Scientist: The target is a SiaC family regulatory phosphoprotein domain-containing protein from Synechococcales, or possibly one domain of it: MMKPPERLSDSPSVSPSSTTTSDLNLAPTSSSPYVRGDWQMGRLSMAGESYPENAHELFDQVISWVCAYLNETSKPLDVELQLAYLNTSSVRGMIEIFDAIQEASDGGRELTVTWLWDEGNHRSLEMGEEFKEDYTFPFDIRMV

The starting design is a 68-residue minibinder: MPELDPQQRKLLLLYLFSDAATDEEVVAELHEQFPGVSKEEIRETLRLFDANLTEEYRRIVAERRARR

This is the structural model for those sequences.
Amino acid sequence: MMKPPERLSDSPSVSPSSTTTSDLNLAPTSSSPYVRGDWQMGRLSMAGESYPENAHELFDQVISWVCAYLNETSKPLDVELQLAYLNTSSVRGMIEIFDAIQEASDGGRELTVTWLWDEGNHRSLEMGEEFKEDYTFPFDIRMV
Amino acid sequence: MPELDPQQRKLLLLYLFSDAATDEEVVAELHEQFPGVSKEEIRETLRLFDANLTEEYRRIVAERRARR
């Protein structure tokens, strides 16, 4: 059983679009996806391309949100992903997210992942298919 | 294709979707993401993949390399 790494650095959270203290909102950049964690709904959404210079900085925020949600609620989690491209460090980050989802699903939590791929983006389709092969929670792949 | 253990499956995922230009760059990327696995062990695992990949996986790797 894996636990999140301890943080030693200050990370003041200044968000111009903050809605609640439990939500996660990361605006897209040229190299990182839009991310929304909606605590009330129990929904994680990620969309865009991911090749950040510091993947740990991005994915630790997402993983921390997912782990907090799963530890502090007993509600279902619905995950929707429309990721057009992932570099190697982002693939590693997604594996860590899906491993946490799998552990919670093994413990009885209702979890679903929907992988959305754009028509013609066969790399995204193949990536979703490979992730799906490694996990047993509900994982739906849809063309958009 | 022989059954892969969970660690080998994770290495395969990164290998299949790496944009690295050369085999040594792929090894360096995989080692960076899995530092507990030596580069020599990674090279041996990649030789296993090349020897045992299905035609589907070989096509994915070939398409990645052709796009460079």

Where do they meet?

Colleague: At a mostly helical site. One stretch of the target supplies T88, S89, V91, R92, I95 and D99, with Y85 on a loop. Another supplies R123, M127, F131 and the acidic E126, E130 and D134. The binder's first helix reaches both stretches, helix 2 meets the first, and helix 4 the second. Every residue we number above 68 is the target's. All the structures and binding effects here are computed, not measured.

Scientist: What does the first step, F17V, do?

Colleague: It is predicted to weaken binding greatly. F17, in the binder's first helix, rests against the target's E126, M127 and E130 and has a backbone hydrogen bond with R123. With valine, the binder cannot be placed reliably. A short, branched side chain probably cannot cover the same surface.

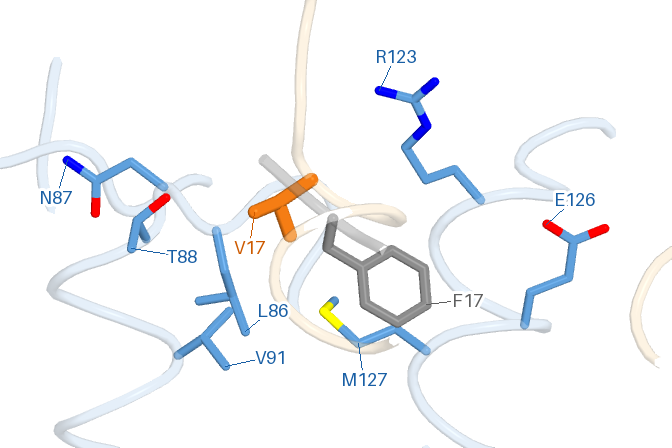
F17V near target R123, E126 and M127, with the old side chain gray, the new one orange and target residues blue. Here and below, any dashes link polar atoms that lie close in one sampled model; the text follows the consensus of the predictions, so the two can differ.

Scientist: What about F17L together with Q33A?

Colleague: Predicted affinity decreases, and the binding geometry is uncertain. Besides replacing the ring, this step trims Q33 in helix 2, which lies against the target's S89 and R92. Both changes may cost packing, but their effects cannot be separated.

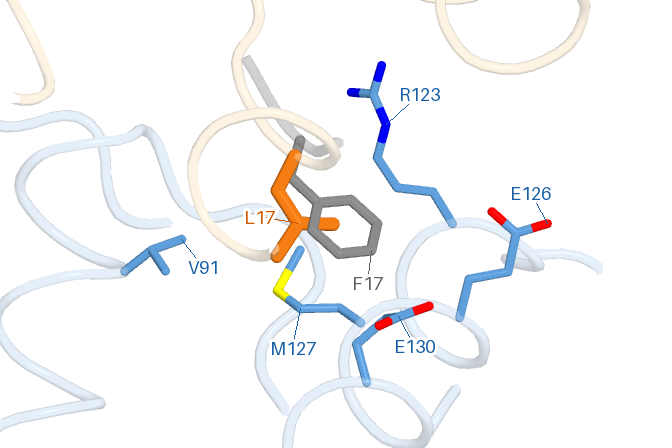
F17L beside target E126, M127 and E130.

Scientist: How does R9N fare?

Colleague: It is expected to hurt. R9 in helix 1 forms salt bridges with the target's E130 and D134. The variant has no dependable bound structure, but asparagine is neutral and shorter, so it presumably gives up that attraction.

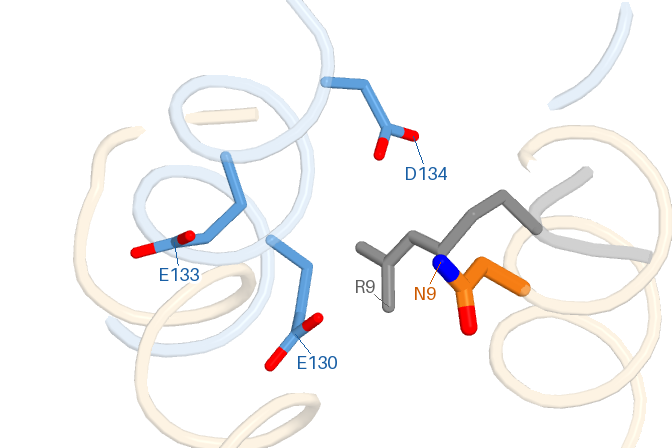
R9N laid onto the earlier design's pose, near target E130, E133 and D134.

Scientist: And F17Y?

Colleague: Predicted affinity falls sharply, with no clear placement on the target. Tyrosine keeps the ring and adds only a hydroxyl, so being aromatic is not enough. The space beside the target's M127 may lack room or a hydrogen-bond partner for that group.

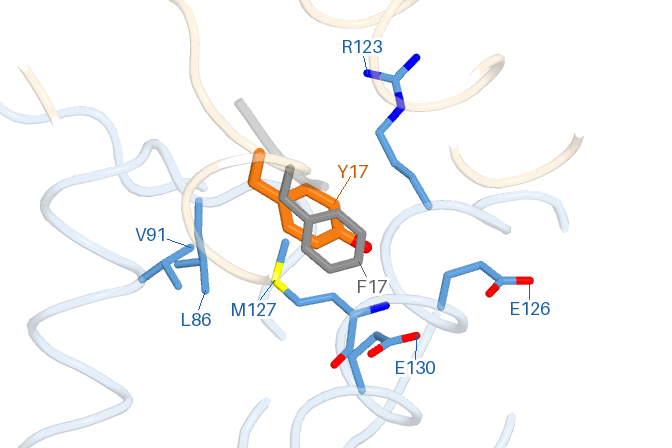
F17Y among target L86, V91, M127 and E130.

Scientist: What happens with F17I?

Colleague: That is predicted to be very harmful, and its contacts remain unresolved. Isoleucine is hydrophobic, but branches next to the backbone and has no flat face. This suggests that shape matters against the target's E126, M127 and E130.

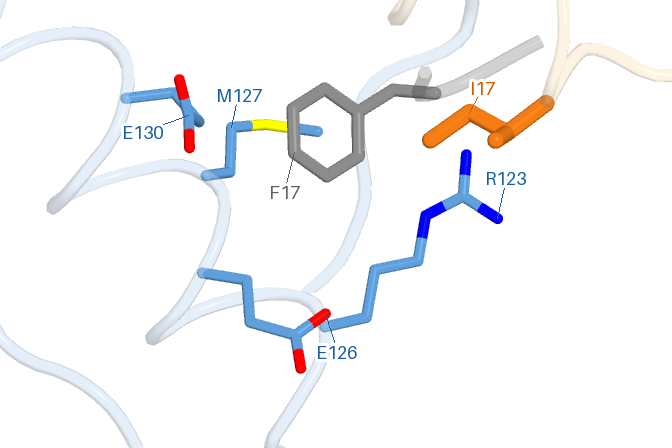
F17I overlaid on the earlier pose, with target R123, E126, M127 and E130.

Scientist: Suppose F17D is paired with F34Q?

Colleague: Binding is predicted to be much weaker, with no trustworthy model of the complex. Aspartate would bring negative charge near the target's E126 and E130, while glutamine removes the loop ring that leans on the target's R92. Either could contribute. The starting design is still the running best.

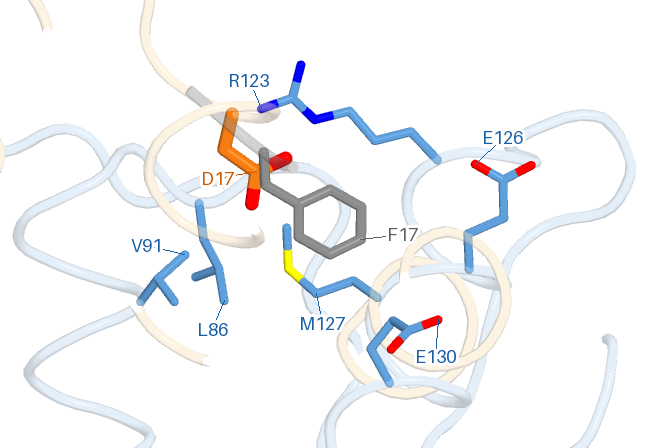
F17D superimposed on the earlier pose, near target E126, M127 and E130.

Scientist: What does F34Y do?

Colleague: It is predicted to strengthen binding greatly, and the variant becomes the running best. Both rings lie against the target's R92, and aromatic faces generally suit arginine's flat, charged group. The hydroxyl might improve that pairing or suit a partly exposed position, but no new contact explains the size of the gain.

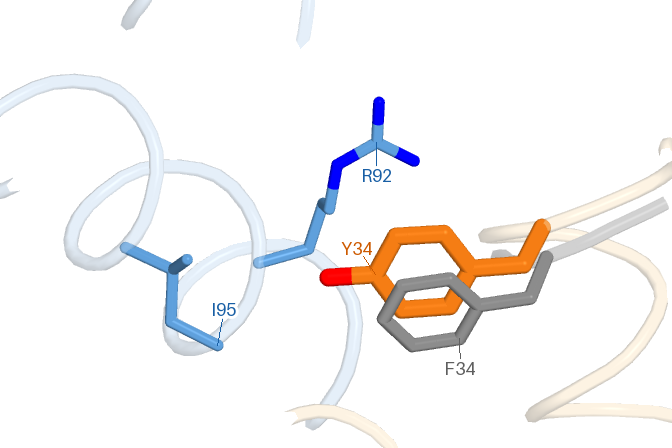
F34Y beside target R92 and I95.

Scientist: With Y34 carried forward, what about R64E?

Colleague: That is expected to hurt badly. In the running best, R64 in helix 4 forms a salt bridge with the target's E126 and touches R123 despite their like charges. The variant cannot be positioned with confidence. Reversing the charge plausibly turns attraction to E126 into repulsion.

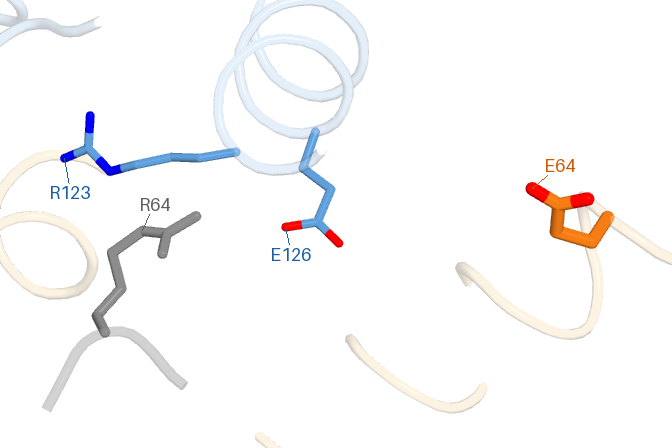
R64E laid onto the earlier pose, with target R123 and E126.

Scientist: And L14E with R67L?

Colleague: Predicted affinity decreases steeply, and no reliable arrangement emerges. L14 in helix 1 sits against the target's T88 and V91, where burying a carboxylate would probably be costly. R67L removes a loop charge close to the target's similarly charged R123. L14E seems the likelier cause, though neither change is tested alone.

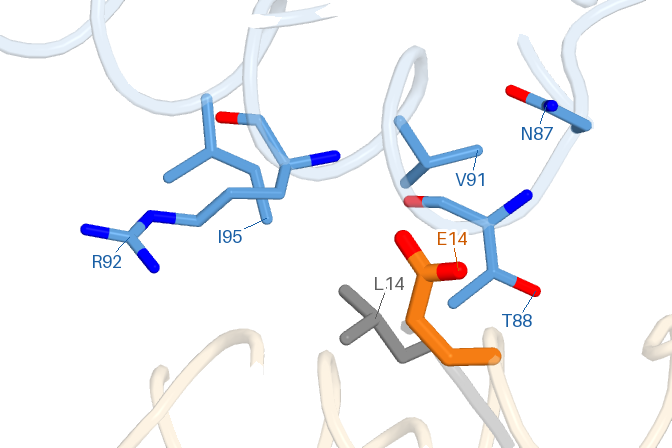
L14E overlaid on the earlier pose, near target T88, V91, R92 and I95.

Scientist: What comes of E29A?

Colleague: It is predicted to be very harmful. E29 in helix 2 touches the target's T88 and hydrogen-bonds to it. The variant's own contacts are uncertain, but a methyl side chain cannot make that bond, which suggests this polar contact matters.

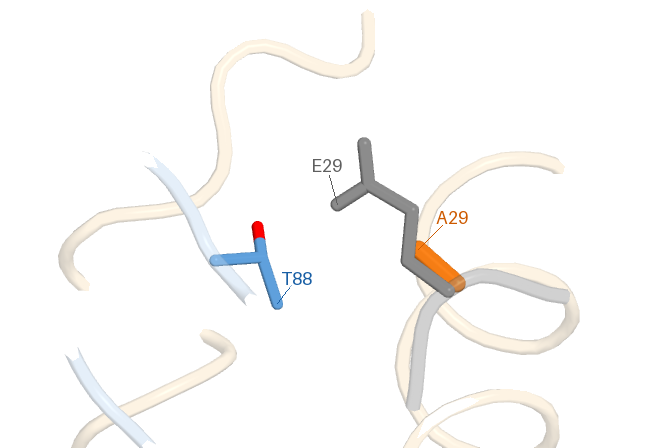
E29A next to target T88.

Scientist: How about K10F plus L16R?

Colleague: Together they are predicted to weaken binding severely, leaving the docking unclear. In helix 1, K10 lies along the target's I95 and pairs with D99, while L16 rests on E130. Phenylalanine cannot keep the salt bridge, and arginine may fit poorly in leucine's place despite the nearby acid. The loss belongs to the pair.

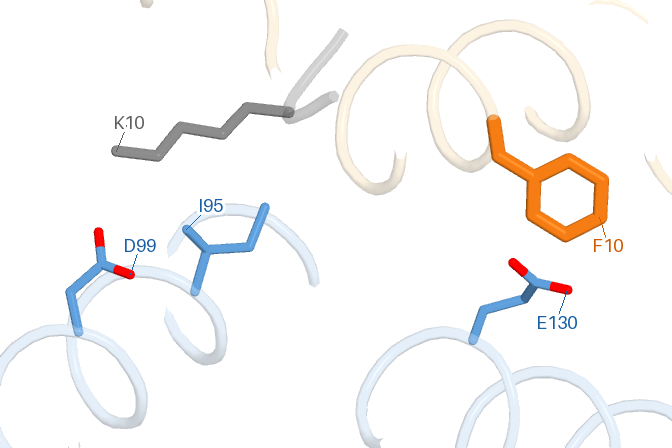
K10F superimposed on the earlier pose, with target I95, D99 and E130.

Scientist: What is the effect of Q33T?

Colleague: A large decrease in predicted affinity. Threonine still touches the target's R92, but loses glutamine's contact with S89 and the backbone hydrogen bond with R92. Elsewhere, the binder's R9 loses its salt bridge to E130. Threonine is probably too short to span this spot.

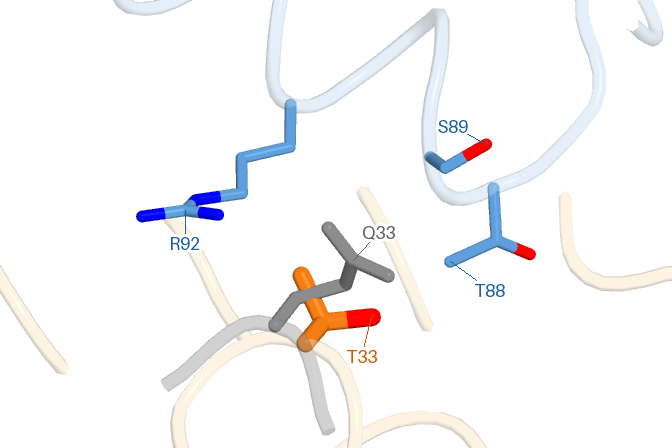
Q33T near target T88, S89 and R92.

Scientist: And F17W combined with D19F?

Colleague: That step is expected to hurt greatly, and it yields no convincing bound model. Tryptophan may crowd the space F17 occupies. D19, in the loop after helix 1, hydrogen-bonds to the target's Y85 and forms a salt bridge with R123, and a phenyl ring can do neither. Either change could be responsible.

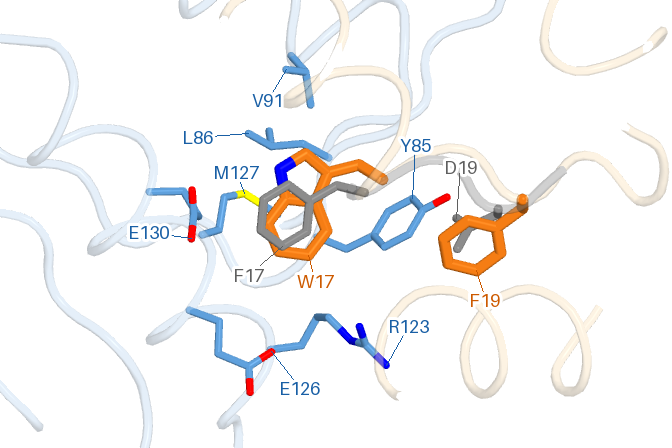
F17W and D19F with target Y85, R123, M127 and E130.

Scientist: What does Y57R do?

Colleague: Predicted affinity increases, and R57 joins Y34 in the running best. Y57 in helix 4 touches and hydrogen-bonds to the target's E130. Arginine keeps the packing and forms salt bridges with E130 and E133, although the binder's R9 loses its own bridge to E130. Positive charge appears to be one way to suit this acidic patch.

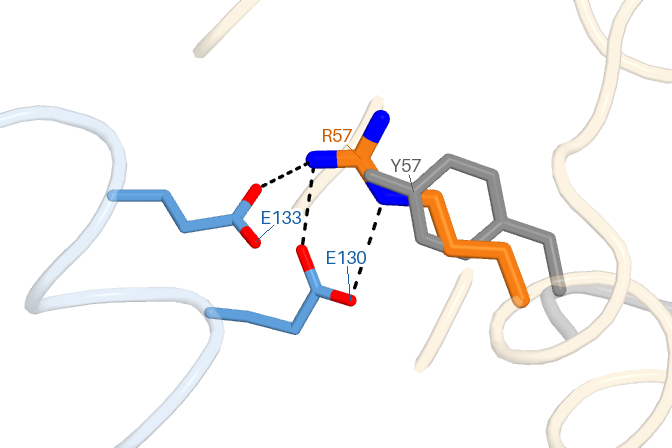
Y57R beside target E130 and E133.

Scientist: From there, what about R57Q with R64G?

Colleague: The pair is predicted to be helpful, and both changes are carried forward. Q57 gives up the salt bridges and only grazes the target's E130. R64 has no steady target contact by now, and G64 hardly reaches R123.

Elsewhere, the target's R123 gains a backbone hydrogen bond with the binder's I60 and a salt bridge with E63, while losing its backbone hydrogen bond with F17. Helix 4 may settle more favorably, though neither change can take the credit alone. In this combination, position 57 evidently needs no charge.

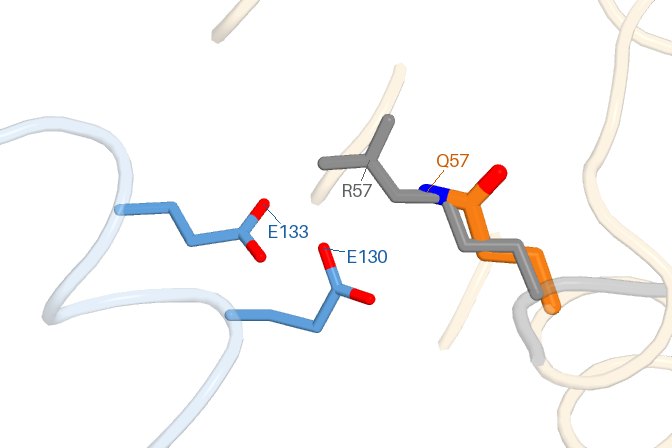
R57Q beside target E130 and E133.

Scientist: How does Q33F compare with that running best?

Colleague: It is predicted to weaken binding. The ring covers the target's T88, S89 and R92, but the backbone hydrogen bond with R92 disappears. Other binder residues rearrange: L14 trades T88 for I95, E29 loses its hydrogen bond to T88, and D19 gains a backbone hydrogen bond with T88 but loses its salt bridge to R123. The extra packing apparently does not repay the disturbed polar contacts.

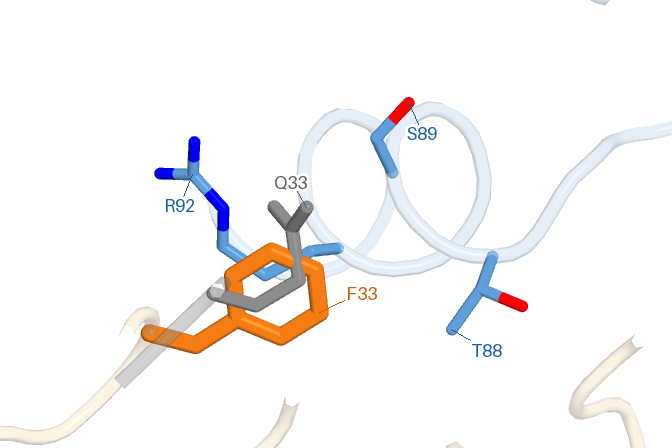
Q33F near target T88, S89 and R92.

Scientist: And L13Y?

Colleague: Predicted affinity decreases. Tyrosine keeps this helix 1 position's contacts with the target's I95, E130 and F131, and adds hydrogen bonds to D134 and the backbone of E130. The binder's R9 gains packing against D134, while F17 loses it against R123. These contacts do not readily explain the loss, though a larger, more polar side chain may sit less comfortably by I95 and F131.

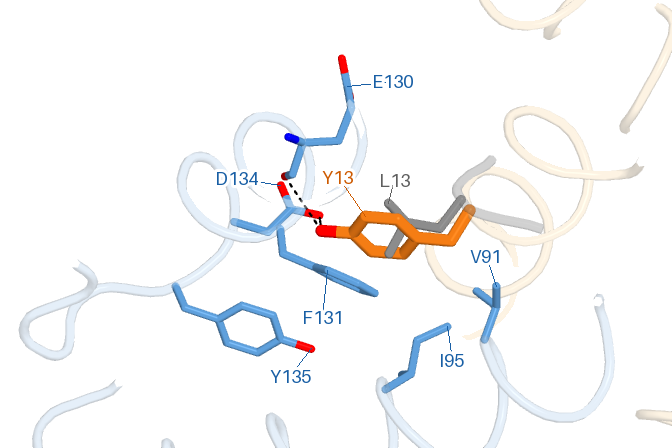
L13Y among target I95, E130, F131 and D134.

Scientist: What happens with E63D?

Colleague: It is predicted to be harmless, but brings no gain and is not kept. The shorter acid in helix 4 loses the salt bridge to the target's R123 and stays near the like-charged E126. That bridge therefore seems to contribute little by itself.

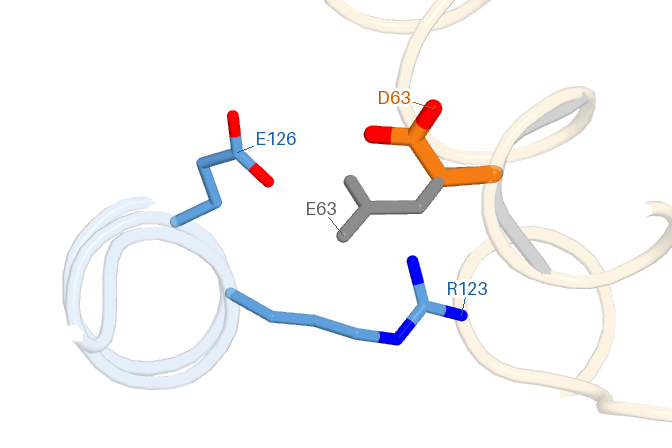
E63D with target R123 and E126.

Scientist: What about S18T?

Colleague: Predicted affinity is essentially unchanged, so the running best keeps serine. Either residue in this binder loop only brushes the target's T88 and R123. The binder's L14 loses contact with R92, and D19 its salt bridge to R123, at no evident cost.

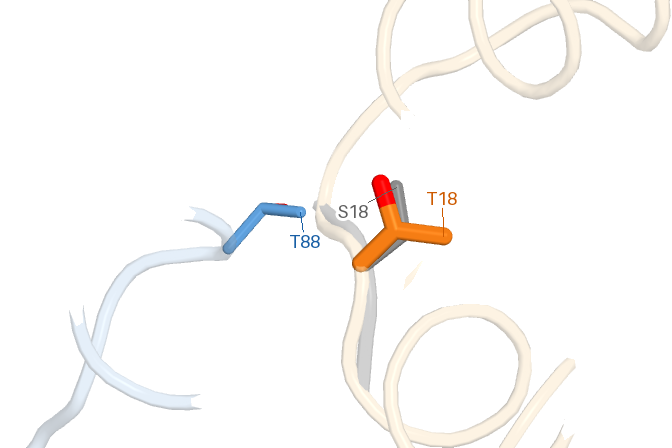
S18T next to target T88.

Scientist: Which design is best overall?

Colleague: The one carrying F34Y, Y57Q and R64G relative to the start: MPELDPQQRKLLLLYLFSDAATDEEVVAELHEQYPGVSKEEIRETLRLFDANLTEEQRRIVAEGRARR

It is predicted to bind much more strongly than the starting design, and its interface is modelled with confidence.

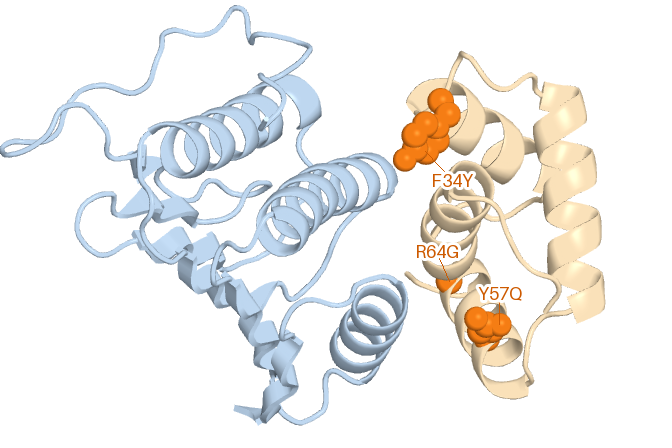
The whole final complex, with the target pale blue, the binder pale orange and side chains that differ from the start as orange spheres.

Scientist: So what does this target want from a binder?

Colleague: The predictions favor a hydrophobic center on helix 1. Phenylalanine at 17, against the target's M127 and its neighbors, does far better than valine, isoleucine or tyrosine, and leucine at 13 beats tyrosine. L14, L16 and K10 look worth keeping, as does D19 in the adjoining loop, although their evidence comes from paired changes.

Around that center, they favor arginine at 9 facing the target's D134, glutamate at 29 for T88, glutamine at 33 for S89 and R92, and tyrosine at 34 against R92. Helix 4 is more adaptable: arginine at 57 improves on tyrosine, and Q57 with G64 does better still. Positions 18 and 63 tolerate the conservative swaps tried.

The predictions argue against glutamate at 64, shortening the polar side chains at 9, 29 and 33, and adding aromatic bulk at 13 or 33, even where it makes more contacts.